Changing a minibinder against PTS fructose transporter subunit IIA

A phenylalanine, the first of an adjacent pair on a helix, is the most distinctive residue of this site on PTS fructose transporter subunit IIA from Enterococcaceae. The binder is a helical protein of 69 residues. All structures and binding effects here are inferred by computation, not observed.

Target: MEFIITSHGNIAIGFVDTLKMFFGDNLNCHVVTLGDAGIEEFRENIEKIVSQVKNQEVMVFADLIGGTPFNEFAKRSEVFQNGFQLLGGMNLGILIEAVNLRLQGKKSDDIIENLRNMNTIACLADMQRHTNEEDE

Starting binder: GLRESVDGLLANPAASPKERVMLAITIAVMYGPKELYPEIRKRLLDFVDKDLPPDEAKEMRRNVRFFVN

The binder's first helix meets target E97, N100 and Q104. Its second runs from target F22 past I96 to N119, and its fourth rests on target M127. Every change is to the binder, and each variant is built on the running best, initially the starting design.

What do S5→K, L9→A and E19→Q do to predicted binding?

Result: They weaken it. Binder S5 hydrogen-bonds to target E97 and N100, L9 lies against N100, and E19 against target F22. The variant has no reliable pose. Lysine may crowd the serine's space and alanine may leave a gap, but their effects cannot be separated.

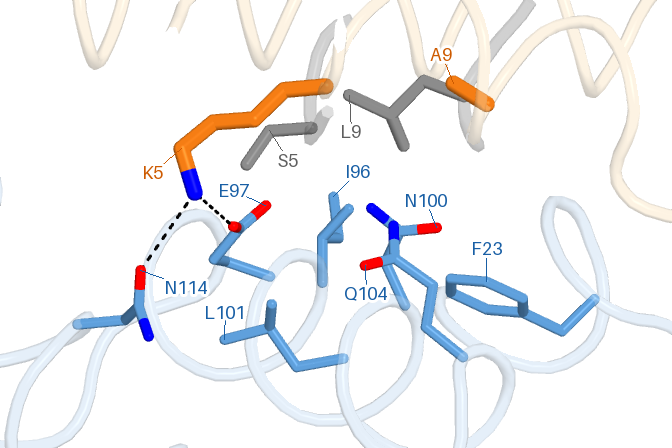
S5→K and L9→A near target E97, N100 and Q104, with old side chains gray, new ones orange and target residues blue. Here and below, any dashes link polar atoms that lie close in one sampled model; only those that persist from model to model count as bonds in the text.

Are L23→K, V29→R and K34→R predicted to be deleterious to binding?

Result: Yes, deleterious. In the second helix, binder L23 sits against target F22 and I96, while V29 grazes the target. Third-helix K34 hydrogen-bonds to target H130. The new contacts are uncertain, though a charged lysine seems ill suited to the leucine's nonpolar surroundings.

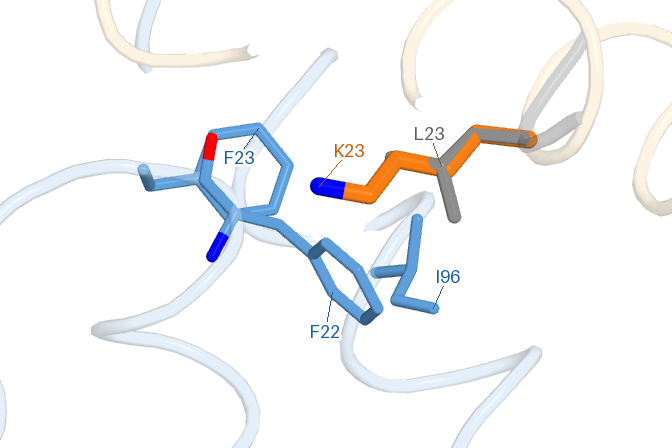
L23→K, laid onto the earlier pose, beside target F22, F23 and I96.

Is the variant with E4→H, Y31→H and K34→T predicted to hold the target as well as before?

Result: Yes, about as well. Binder position 4 loses its salt bridge to target K106, and position 34 its bond to H130. Binder Y31 hydrogen-bonds to target E97 and N114, whereas histidine only brushes that area. These bonds appear dispensable, perhaps because water can replace such polar partners. The starting design stays.

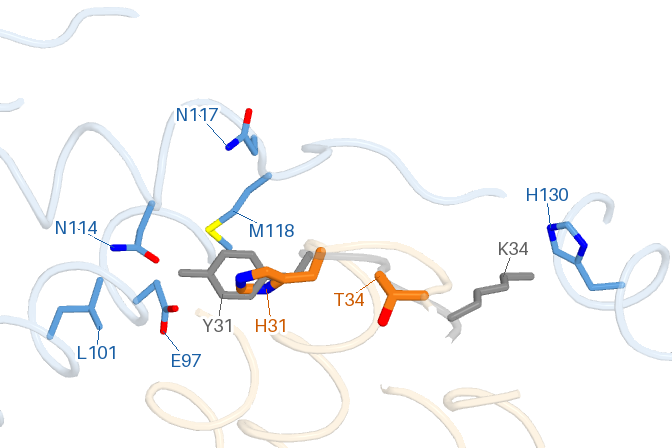
Y31→H and K34→T with target E97, N114, M118 and H130.

Is the variant with N12→F, A14→V and F66→L a stronger or weaker predicted binder than the running best?

Result: Weaker. In the binder's first loop, N12 hydrogen-bonds to the backbone of target F22, and both N12 and A14 touch target F23. Binder F66 covers target L124 and M127. No dependable pose emerges, but phenylalanine cannot make the asparagine's side-chain bond, and leucine offers less surface than the ring it replaces.

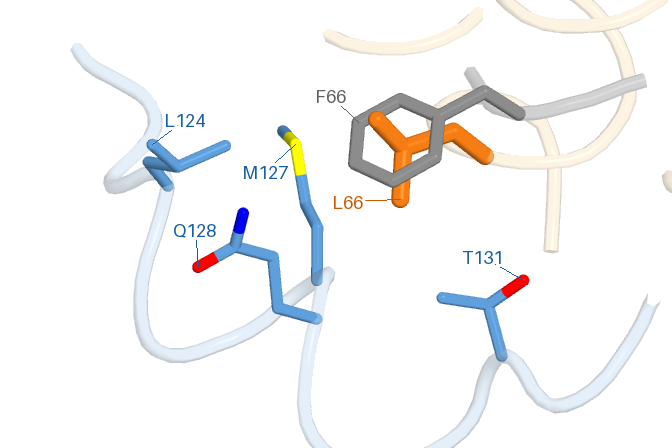
F66→L beside target L124 and M127.

What is the modelled effect of S5→N and A15→V on binding?

Result: They impair it, and the binder cannot be placed with confidence. Asparagine is polar like binder S5, but may be too long to reproduce its bond to target E97. Loop residue A15 lightly touches target F22, where a branched valine could be awkward.

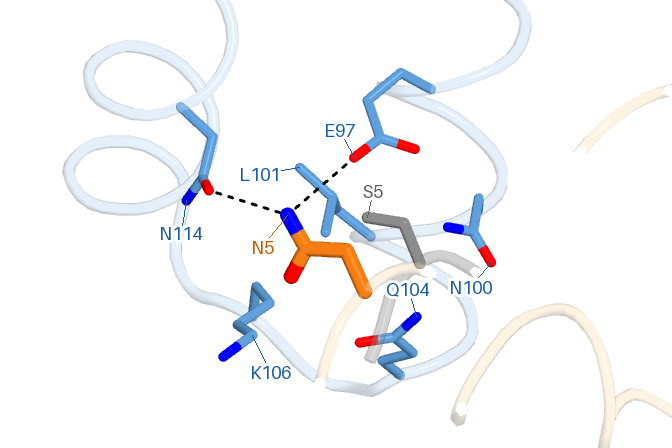
S5→N among target E97, N100 and Q104.

Do G8→S and T26→L rate as positive, negative or null for predicted affinity?

Result: Positive, most likely. Binder G8, in the first helix, only skims target N100 and Q104; serine hydrogen-bonds to Q104 and rests against it. Binder S5 also gains a bond to Q104, although E4 and L9 lose backbone bonds. In the second helix, T26 has no steady partner, while leucine just reaches target G93 and I96. Either the polar bonding or the nonpolar reach could help, and both changes enter the running best.

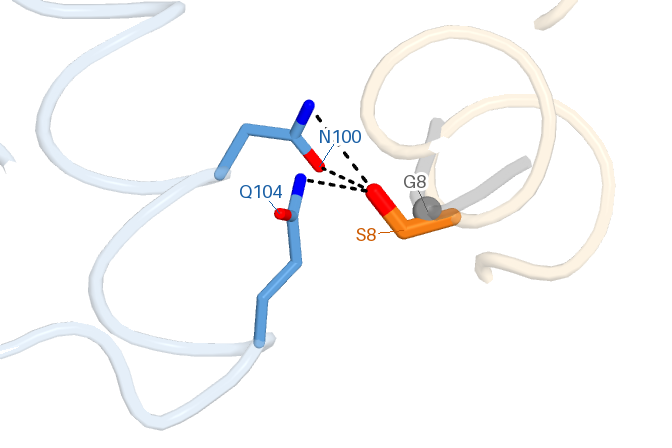
G8→S beside target N100 and Q104.

What do N12→F and L23→I do to predicted binding?

Result: They weaken it greatly, leaving no trustworthy pose. Binder N12 again gives up the side chain that bonds to target F22. Isoleucine is as nonpolar as binder L23 but branches nearer the backbone, so shape may matter against target F22 and I96.

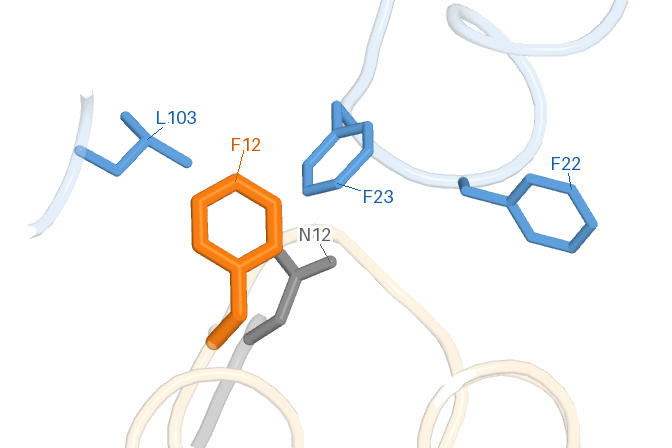
N12→F near target F22, F23 and L103.

Are L9→E and L23→M expected to be deleterious to binding?

Result: Yes, severely. Binder L9 now lies against target F23 as well as N100, and glutamate would bring a charge to that aromatic ring. Methionine may fill the space by target F22 and I96 less snugly than binder L23. Without a credible pose, both ideas remain conjecture.

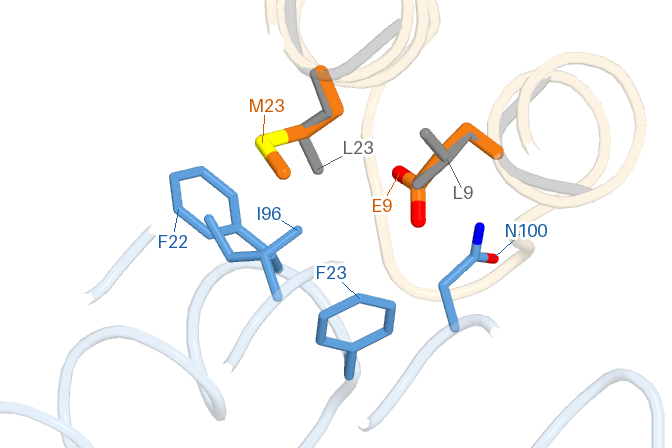
L23→M and L9→E, laid onto the earlier pose, with target F22, F23, I96 and N100.

Does the variant with L9→F, L23→M and L26→A hold on as well as before in the prediction?

Result: No, far less well, and its placement is unresolved. All three positions stay nonpolar, so that property alone seems insufficient. A rigid ring may fit poorly by target F23 and N100, and alanine probably gives up the light touch on G93 and I96. L23→M, shared with the previous variant, is also suspect.

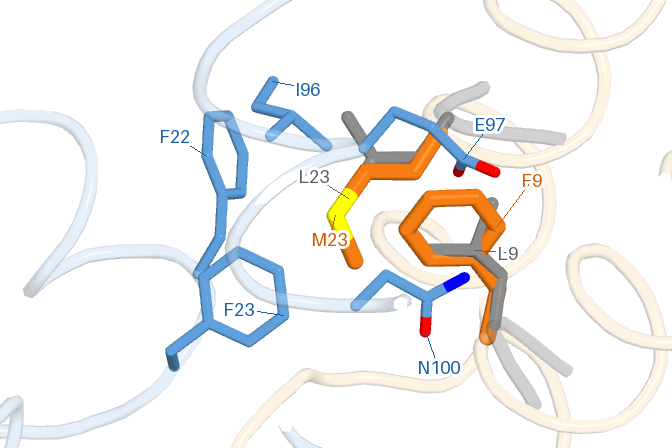
L9→F and L23→M with target F22, F23, I96 and N100.

Is the variant with S5→R, L9→I and I27→L predicted to be stronger or weaker than the running best?

Result: Much weaker. Binder S5 bonds to target E97, N100 and Q104, while L9 meets target F23 and second-helix I27 meets E97. No firm pose shows what replaces these contacts. Arginine could pair with E97 in principle, but may be too bulky here, and the other changes alter branching at packed positions.

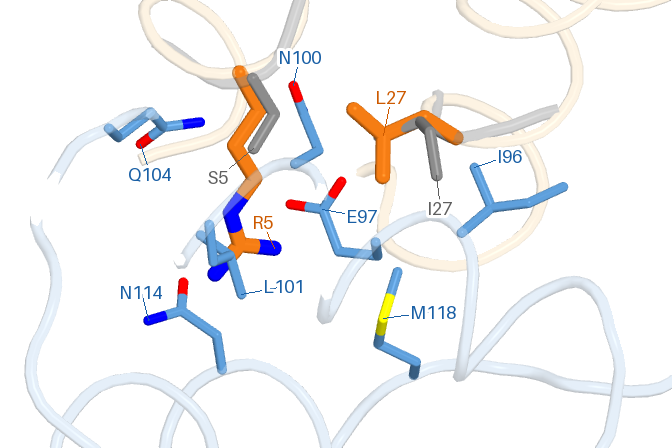
S5→R and I27→L, laid onto the earlier pose, near target I96, E97 and N100.

What is the computed effect of A14→P, L26→T and F67→Y on binding?

Result: They impair it. Proline in the binder's loop touches target F22 as well as F23, and fourth-helix tyrosine keeps the contact with target M127. Threonine, however, no longer reaches target G93 and I96, and binder S8 loses its bond to Q104. Undoing the earlier leucine is a plausible cost.

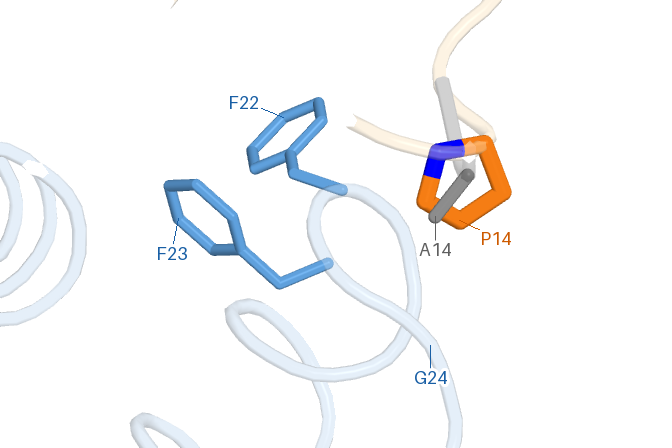
A14→P beside target F22, F23 and G24.

Do L9→M, A14→P and F67→Y rate as positive, negative or null for predicted affinity?

Result: Positive, most likely. Each keeps its target partners: F23 and N100 for methionine, F23 for proline, and M127 for tyrosine. Binder N12 regains target F23, and A15 forms a backbone hydrogen bond with target F22, though S8 loses its bond to Q104. Flexible methionine and a stiffer loop may improve the fit. The previous variant shares the proline and tyrosine, so the difference lies in adding M9, keeping L26, or both. All three changes carry forward.

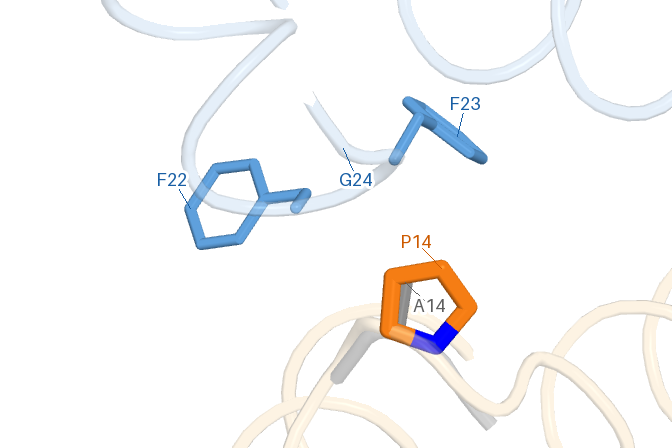
A14→P with target F22, F23 and G24.

What do S16→K, P33→E and R62→K do to predicted binding?

Result: They strengthen it. Binder positions 16 and 33 are in loops and 62 is in the fourth helix; none touches the target steadily before or after. Binder M30 gains a backbone hydrogen bond to target N119, but the contacts do not explain how these changes help. All three join the running best.

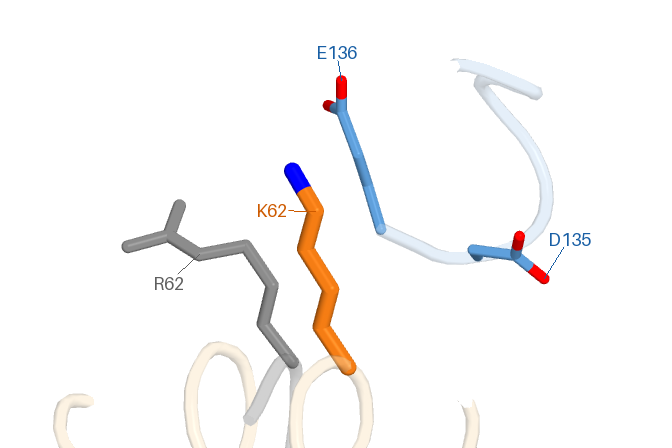
R62→K with target D135 and E136.

Are N12→W, A15→V and M22→F predicted to be deleterious to binding?

Result: Yes, deleterious. Tryptophan keeps the contact with target F23 and adds L103, and binder position 22 still leans on target F22. Valine, though, shifts to target F23 and loses the alanine's backbone bond to target F22, while binder P14 comes off target F23. The added bulk probably displaces the loop.

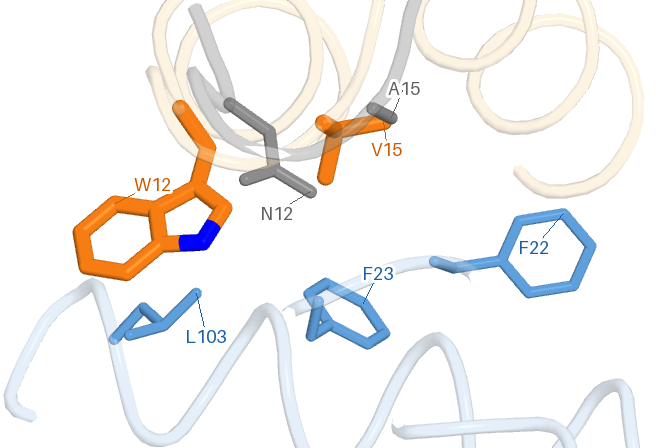
N12→W and A15→V near target F22, F23 and L103.

Is the variant with S5→H, M30→Y and F66→Y expected to hold the target as well as before?

Result: No, far less well. Histidine reaches target L101 and N114 but drops the serine's bond to E97. Tyrosine at binder position 30 stays against target G93 and M118 and adds T120, yet keeps only part of the bonding to N119. Binder Y66 merely grazes target M127, and A15 stops packing against target F22. The larger side chains may shift the whole binder.

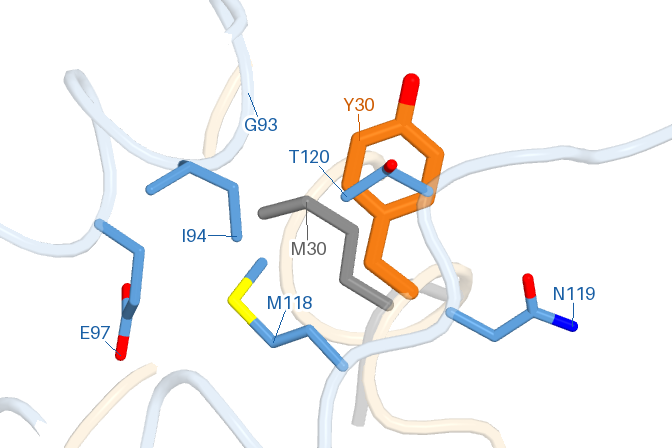
M30→Y among target G93, M118, N119 and T120.

Is the variant with A15→Y and F66→Y a stronger or weaker predicted binder than the running best?

Result: Weaker. Binder Y66 retains target M127, but Y15 loses both the backbone bond and the packing with target F22. Binder P14 and E19 also leave the target's phenylalanine pair. Together with the valine variants, this suggests that position 15 has little room to spare.

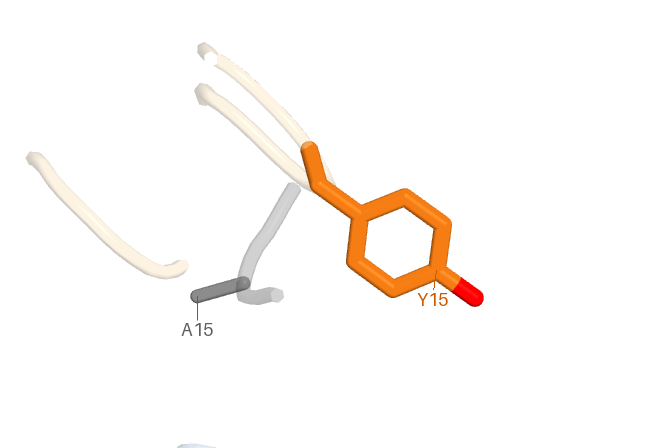
A15→Y, with the old binder laid onto the new pose and no target residue close enough to draw.

What is the predicted effect of E4→Q, S5→L and Y67→D on binding?

Result: They impair it severely, and no convincing pose remains. Glutamine cannot form the salt bridge to target K106, although an earlier variant tolerates that loss. Likelier costs are leucine, which lacks the serine's hydroxyl for target E97 and Q104, and aspartate, which puts a charge where a ring meets target M127.

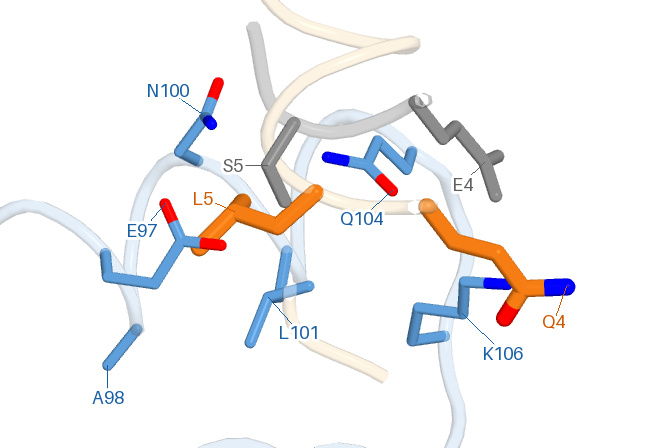
S5→L and E4→Q, laid onto the earlier pose, near target E97, N100, Q104 and K106.

The best design overall carries G8→S, L9→M, A14→P, S16→K, T26→L, P33→E, R62→K and F67→Y. It is predicted to bind far better than the start, with a confidently modelled interface.

Final binder: GLRESVDSMLANPPAKPKERVMLAILIAVMYGEKELYPEIRKRLLDFVDKDLPPDEAKEMRKNVRFYVN

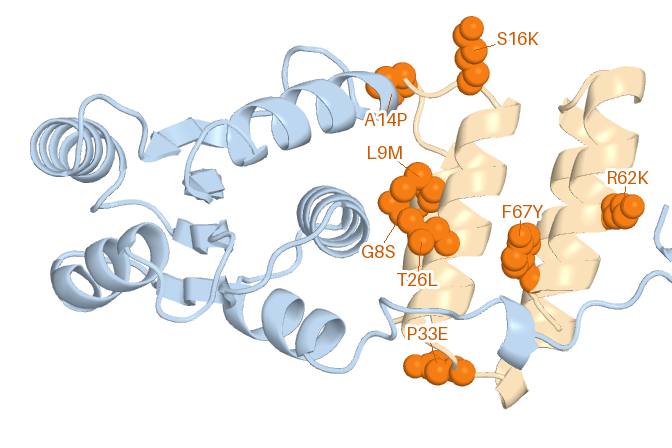
The final complex, with the target pale blue, the binder pale orange and side chains that differ from the start as orange spheres.

Since the changes come in groups, preferences at single positions are inferences. Around target F22, F23 and I96, the predictions favor close nonpolar packing from binder M9, M22 and L23, with L26 nearby and a compact loop of N12, P14 and A15. Against target E97, N100 and Q104, they favor small hydrogen-bonding serines at binder positions 5 and 8. Binder I27 rests on target E97, M30 packs against G93 and M118 while its backbone bonds to N119, and aromatic F66 and Y67 cover M127.

The predictions tolerate losing the side-chain bonds of binder E4, Y31 and K34. They disfavor every variant that replaces S5 or L23, enlarges N12 or A15, or puts a charge at position 9, 23 or 67. On this target they favor a close fit over extra bulk.